# A minibinder against a DUF402 domain-containing protein

The target is a DUF402 domain-containing protein from Alicyclobacillaceae.

Target sequence: MALREGRVQQIHKREERGIDRSNEPFVIEKLVRRPGLVVVQRPAFEQGYTNHLREIYPQWGIAVSTCMDKGVPVKHPRLRFDHYVDLVKVWEDQEYIYVEDMYVDVLLYERSYYHIIDLEEFGQAIFSRQMSLAEARRVLDNTQRFVDSFKRSRLSYQVWKHKYGVHRRYP

Starting binder: MEELLAGLSPEERDIFDELAERARANRLTADYAYKQYKVAKVQGFSSAYLALMRGLIAELRRRERRRRAARRR

Predicted structure:
């Protein structure tokens, strides 16, 4: 049974809406675009927080999802991770920003550790030619670069954003 | 199904029941359920829980495919 069917999220550049990886429409509460950063805020998916925040870093090839409660990052209410990192490929046309899932994910536990997941699924994607070798190399390079930078950031995404985030890279 | 439910810890049962209820209420997407499944797998949730989640995700995928087809008409 195939558990993964959709891989691409679509974010409308002018209207506050998108199409998720299940090919279902969703409402965007706030879209912020900066060089090197796209931020998508959506309503919370369940009780325990107010908003879902996704911070997309095209140059790093990652998207970081965080549960936000009244502007403050909180752990996922049931599964207790602090951030969910997707390895992604990002491109756009005149209407949409496209964020393609590249099979590798990283769970972050603030000031504690990280956990890379889905390496088996990633390997299967290469084997079945769902991903080129050039793409696979980029995903591996980006995963290594991110986890190394996260470690150099005291295992803190907040510190990581300070060191590598848009504010440090753009005036 | 009943055998799998009987194999769940109380914590696993509470989480699964909530997700199943959200699915019945049309407040759960397959994509979100799949993310929940992946995290649960890494956290060492039981094979019974993971099997139930795979069934739930498959059902959500079927519903979403039907909705997509209906929108094209």
């Amino acid at each position: 049974m195939a558990l993964r069917e959709g891989r691409v999220q679509q974010i409308h550049k002018r209207e506050e809406r998108g199409i998720d990886r299940s090919n279902e429409p969703f409402v965007i509460e706030k879209l912020v675009r900066r060089p090197g950063l796209v931020v998508v805020q959506r309503p919370a998916f369940e009780q325990g927080y107010t908003n879902h925040l996704r911070e997309i870093y095209p140059q790093w090839g990652i998207a970081v999802s965080t549960c936000m409660d009244k502007g403050v990052p909180v752990k996922h209410p049931r599964l207790r991770f602090d951030h969910y990192v997707d390895l992604v490929k990002v491109w756009e046309d005149q209407e949409y920003i496209y964020v393609e899932d590249m099979y590798v994910d990283v769970l972050l536990y603030e000031r504690s550790y990280y956990h890379i997941i889905d390496l088996e699924e990633f390997g299967q994607a290469i084997f079945s030619r769902q991903m080129s070798l050039a793409e696979a190399r980029r995903v591996l390079d980006n995963t290594q670069r991110f986890v190394d930078s996260f470690k150099r950031s005291r295992l803190s995404y907040q510190v990581w954003k300070h060191k590598y985030g848009v504010h440090r890279r753009y005036p | 199904m009943e055998e799998l439910l009987a194999g769940l810890s109380p914590e696993e049962r509470d989480i699964f029941d909530e997700l199943a209820e959200r699915a019945r209420a049309n407040r759960l997407t397959a994509d979100y359920a799949y993310k929940q499944y992946k995290v649960a797998k890494v956290q060492g949730f039981s094979s019974a829980y993971l099997a139930l989640m795979r069934g739930l995700i498959a059902e959500l995928r079927r519903r979403e495919r039907r909705r997509r087809a209906a929108r094209r008409r």

All structures and binding outcomes here are computed, not measured.

## Helix 3 and the target's D118

The first variant pairs K41→R with V42→A, and its predicted outcome against the starting design is a gain. Both residues sit on the binder's helix 3. K41 has no lasting contact, whereas the longer arginine forms a salt bridge with the target's D118. Alanine at 42 gives up the target's H115 but still rests against I117. The new bridge is the tempting explanation, though the edits cannot be separated. Both carry forward.

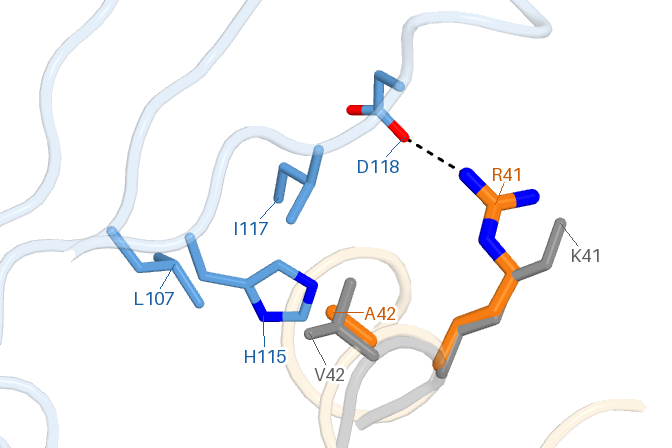
K41→R and V42→A near the target's H115, I117 and D118, with old side chains gray, new ones orange and target residues blue. Each close-up shows one of several predicted models, with close polar atoms joined by dashes; the discussion ignores those that don't recur across predictions.

Within the binder, K38→H and R67→Q together sharply decrease predicted affinity relative to the best design so far. K38, on helix 3, bridges the target's D105 and D118 and hydrogen-bonds to Y84, while R67, on helix 4, bridges the target's E24. The variant cannot be placed reliably on the target. A short, mostly neutral histidine and an uncharged glutamine would presumably sustain none of these bridges.

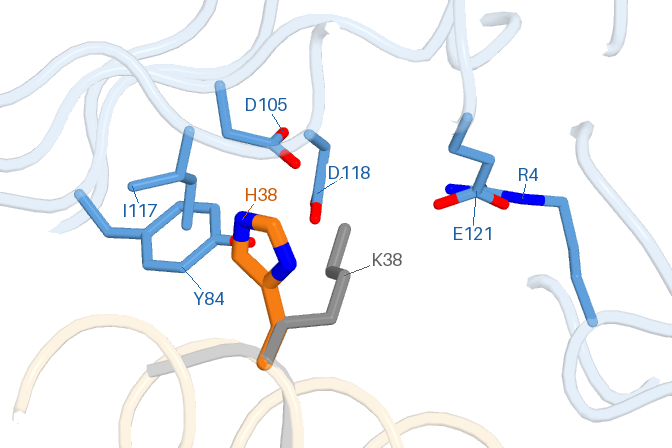
K38→H near the target's Y84, D105 and D118, with the variant laid onto the earlier design's pose.

## Helix 4 and the acidic patches

Compared with the best design so far, the binder carrying A58→N and E64→Q shows a predicted gain in affinity. On helix 4, E64 lies uncomfortably near the target's E5 and E24. Glutamine drops the charge, still lies against E24 and hydrogen-bonds to the backbone of S22. N58 only grazes the target's L3, which A58 does not steadily reach, so relief of repulsion seems the likelier cause. Both edits are kept.

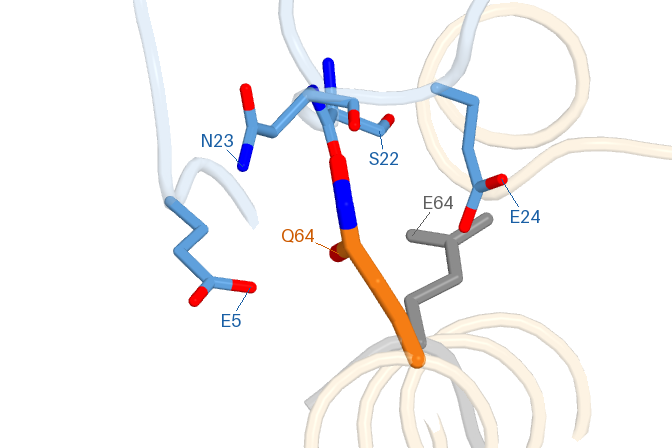
E64→Q beside the target's E5, S22 and E24.

The predictions suggest that Y34→R with K38→L leaves affinity much lower. Y34, on helix 3, lies against the target's L3 and R4 and hydrogen-bonds to R4 and E121. No dependable pose emerges, but the chemistry is suggestive: leucine offers the target's aspartates nothing, and arginine at 34 would bring positive charge toward its R4.

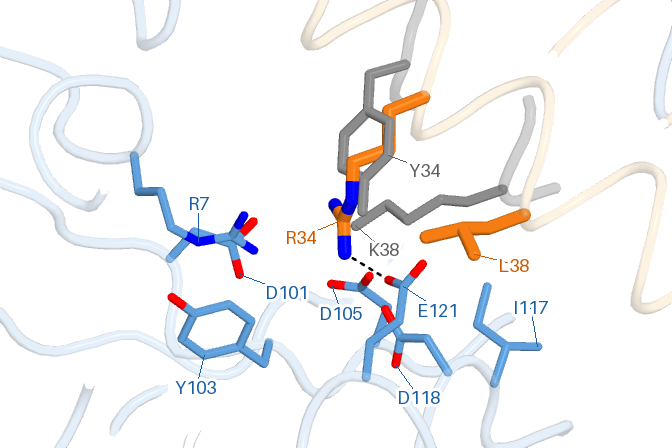
Y34→R and K38→L with the target's D105, D118 and E121.

The variant with K38→R and R67→Y, modelled against the target, gives a large loss in affinity. Arginine keeps the bridges to the target's D105 and D118 and adds D101, but trades the hydrogen bond with Y84 for one to the backbone of Y103. Y67 finds no stable partner, so the bridge to E24 goes. Either change could be responsible, and keeping the charge at 38 is not enough here.

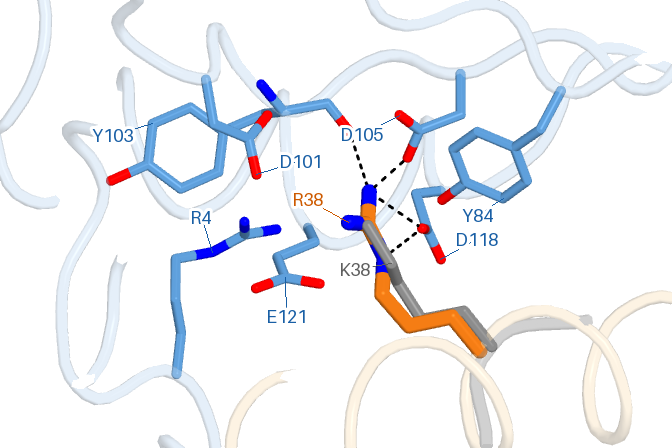
K38→R among the target's Y84, D101, Y103, D105 and D118.

## The target's L79 and its D20–E24 stretch

For Q43→N with N58→P, the predicted outcome against the best design so far is a heavy loss. Q43, on helix 3, hydrogen-bonds to the target's Y109 and the backbone of L79. Asparagine, a methylene shorter, merely brushes them. P58 does settle against the target's L3, but a proline within helix 4 may well distort it.

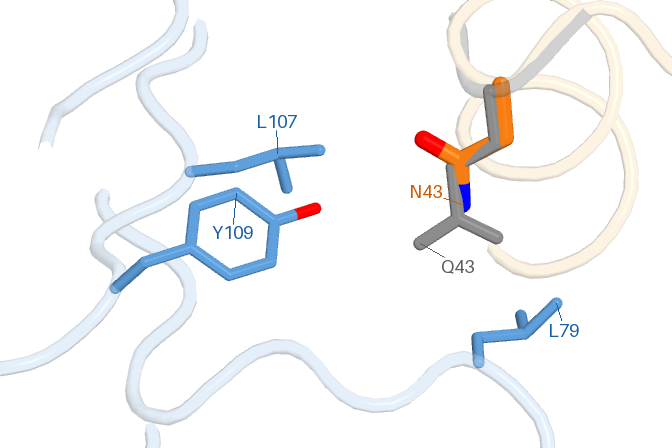
Q43→N near the target's L79, L107 and Y109.

Making T29→K and D31→L in the binder greatly decreases its predicted affinity. T29, in the loop before helix 3, hydrogen-bonds to the target's D20 and touches E24, and lysine hardly engages either. D31, on helix 3, forms a salt bridge with the target's R21 and a backbone hydrogen bond to S22. Leucine still contacts D20 and R21 but loses those polar links, which probably outweighs removing a negative charge near D20.

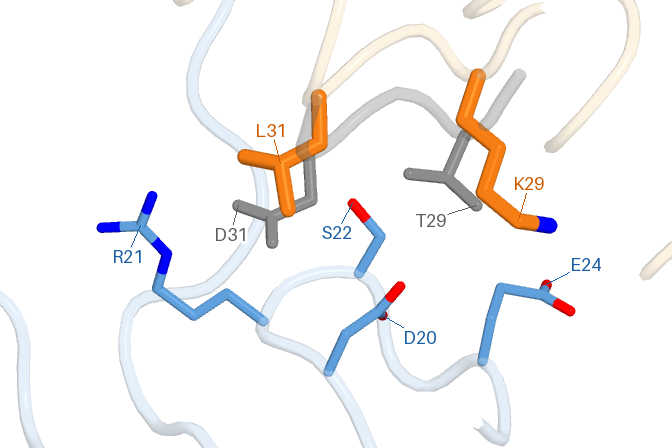
T29→K and D31→L beside the target's D20, R21, S22 and E24.

Next to the best design so far, the binder with D31→E and R68→T shows a loss of predicted affinity. Glutamate preserves the aspartate's contacts and adds a hydrogen bond to the backbone of the target's R21. On helix 4, threonine gives up only R68's glancing contact with the target's S22 and N23. These contacts do not explain the loss.

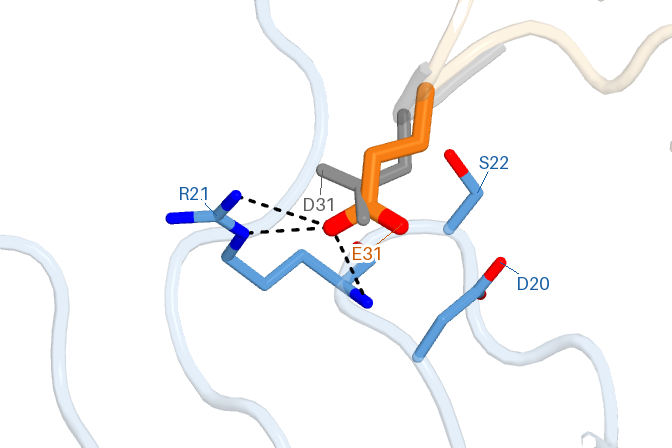
D31→E with the target's D20, R21 and S22.

It appears from the modelling that R41→H with Q64→L leaves affinity lower. Histidine loses the bridge to the target's D118, and leucine stays against E24 but cannot hydrogen-bond to S22. Each removes a polar contact made by an earlier edit, which fits those contacts being useful without showing which matters more.

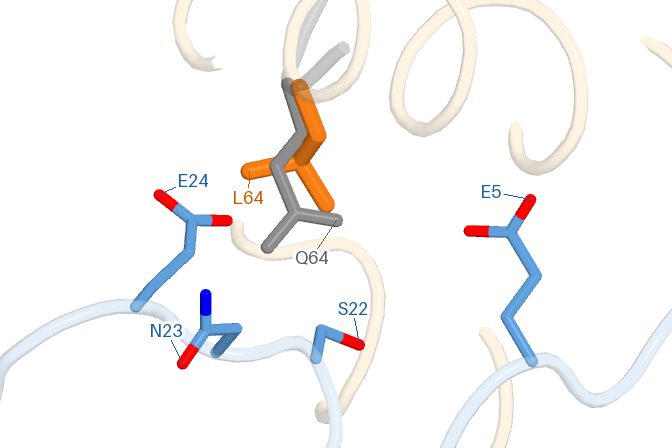
Q64→L near the target's S22 and E24.

## Charges on helix 3 and their partners on helix 4

The variant combining K35→E and I57→S comes out with a steep loss in computed affinity, and its position on the target is uncertain. K35, on helix 3, lies near the target's R21 and R54, so an acid might seem attractive. But it also rests on Y84 and bridges D86, which glutamate would repel. Serine at 57, on helix 4, would also forfeit isoleucine's hydrophobic contact with the target's L3.

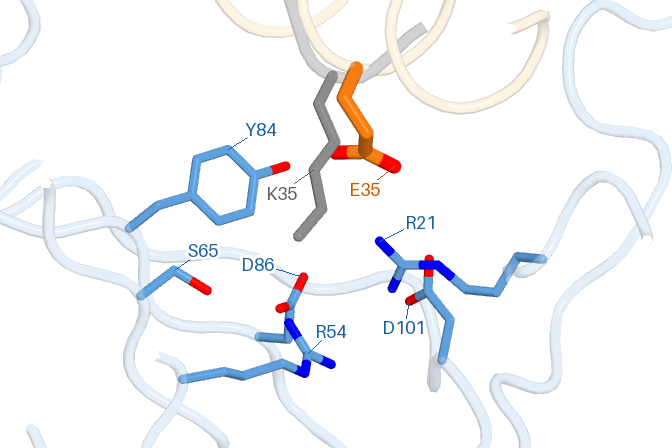
K35→E near the target's R21, R54, Y84 and D86, with the variant laid onto the earlier design's pose.

With the best design so far as reference, the predicted outcome for K38→R and I57→F is a loss. This time arginine retains lysine's links to the target's Y84, D105 and D118, while pressing against the like-charged R4. Phenylalanine, although hydrophobic, fails to hold the contact with L3. The loss is milder than with K38→R and R67→Y, which hints that R67 matters, though arginine's own cost remains unknown.

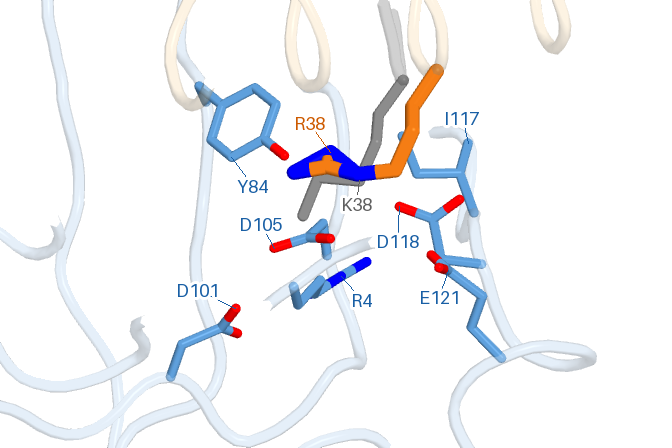
K38→R among the target's R4, Y84, D105 and D118.

Together, Q43→N and Q64→E strongly decrease the binder's predicted affinity. Asparagine again falls short of hydrogen-bonding to the target's L79 and Y109. Glutamate at 64 loses the bond to S22 and restores the like charge beside E24. Both variants with N43 fare very poorly, consistent with a need for glutamine's reach, although neither isolates it.

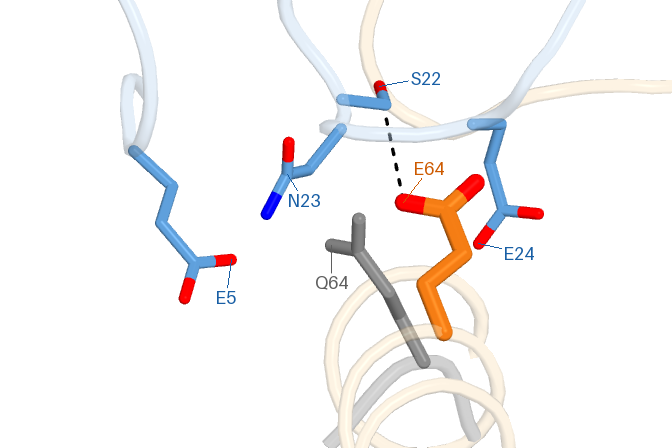
Q64→E near the target's E5, S22 and E24.

Relative to the best design so far, the binder bearing D31→R and N58→A shows a large predicted loss of affinity. Arginine finds a salt bridge with the target's D101, but now faces R21 with the same charge and loses the backbone bond to S22. A58 surrenders only a faint touch on the target's L3, so the charge reversal is the stronger suspect.

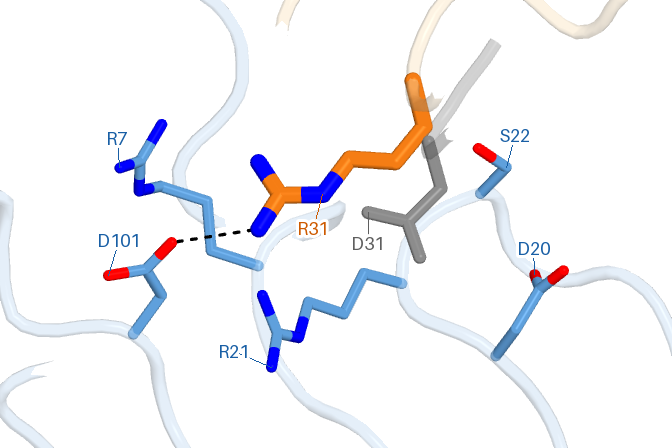
D31→R with the target's R21, S22 and D101.

By prediction, D31→E with K38→M leaves affinity far lower, with no trustworthy pose to inspect. Methionine is roughly lysine's length but has no charge for the target's D105 and D118. Since E31 keeps its contacts and costs less when paired with R68→T, suspicion falls mainly on position 38.

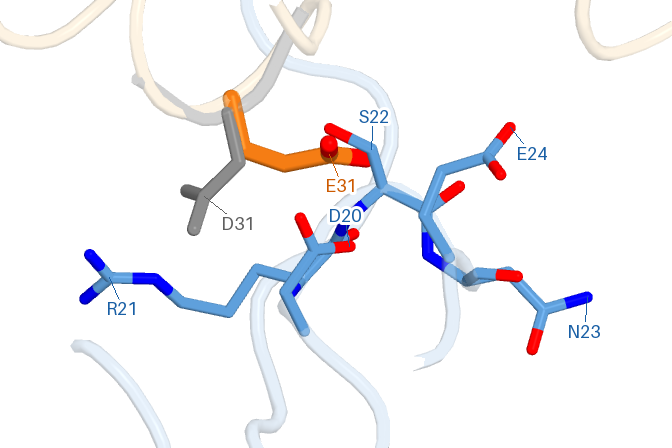
D31→E near the target's D20, R21 and S22, with the variant laid onto the earlier design's pose.

## The target's N terminus and H76–L79 loop

The variant with Q36→I and R61→L, modelled against the target, gives a gain in affinity. On helix 3, isoleucine exchanges a hydrogen bond to the target's H76 for nonpolar contact with H76 and L79. On helix 4, leucine drops arginine's hydrogen bonds to the backbone of the target's A2 and L3, yet still covers L3, R4 and E5. Burying hydrophobic surface plausibly pays more here than the lost bonds did. Both edits carry forward.

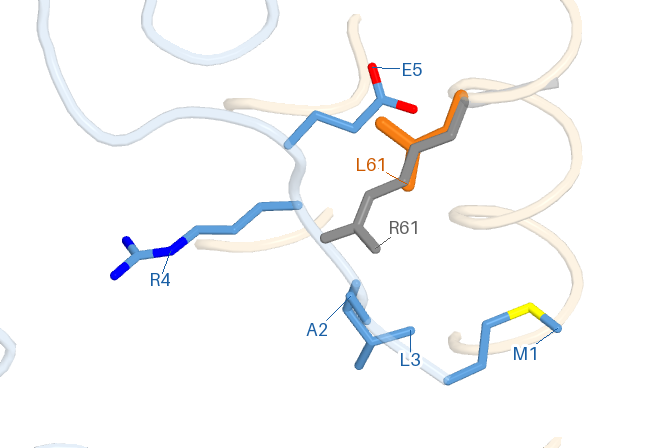
R61→L against the target's A2, L3, R4 and E5.

For Y34→W with A42→R, the computed outcome against the best design so far is a large loss. Tryptophan still lies against the target's L3 and R4, but loses the tyrosine's hydrogen bond to E121. R42 reaches the target's H115 as well as I117, yet gains no salt bridge, and the binder's Q43 loses its bond to Y109. The missing bonds, or crowding by the larger side chains, could account for it.

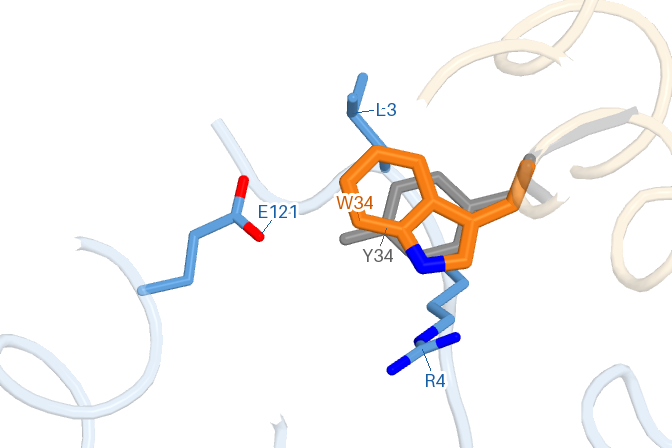
Y34→W beside the target's L3, R4 and E121.

## What this target wants

The best design overall carries Q36→I, K41→R, V42→A, A58→N, R61→L and E64→Q. It is predicted to bind far better than the start, with a confidently modelled interface.

Final binder: MEELLAGLSPEERDIFDELAERARANRLTADYAYKIYKVARAQGFSSAYLALMRGLINELLRRQRRRRAARRR

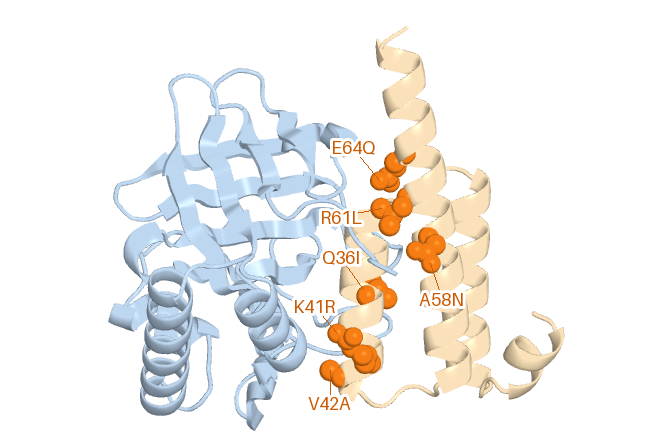
The whole final complex, with the target pale blue, the binder pale orange and side chains that differ from the start as orange spheres.

Every edit comes paired with another, so the preferences at single positions are inferences. The predictions favor a helix 3 that answers the target's acids with positive charge: lysine at binder position 38 for D105 and D118, and arginine at 41 for D118 and E121. They also favor keeping K35, along with aspartate at 31 for the target's R21, tyrosine at 34 for E121, and glutamine at 43 for L79 and Y109.

Around these polar contacts, the predictions favor aliphatic side chains. The binder's I36 and V39 meet the target's L79, a small A42 meets I117, and I57 and L61 cover L3. Near the target's E24, they favor a neutral, polar glutamine at binder position 64 and arginine at 67.

The changes they disfavor are removing the charge at 38, reversing it at 31 or 35, shortening 43, enlarging 34 and 42 together, and putting proline at 58 or an acid at 64.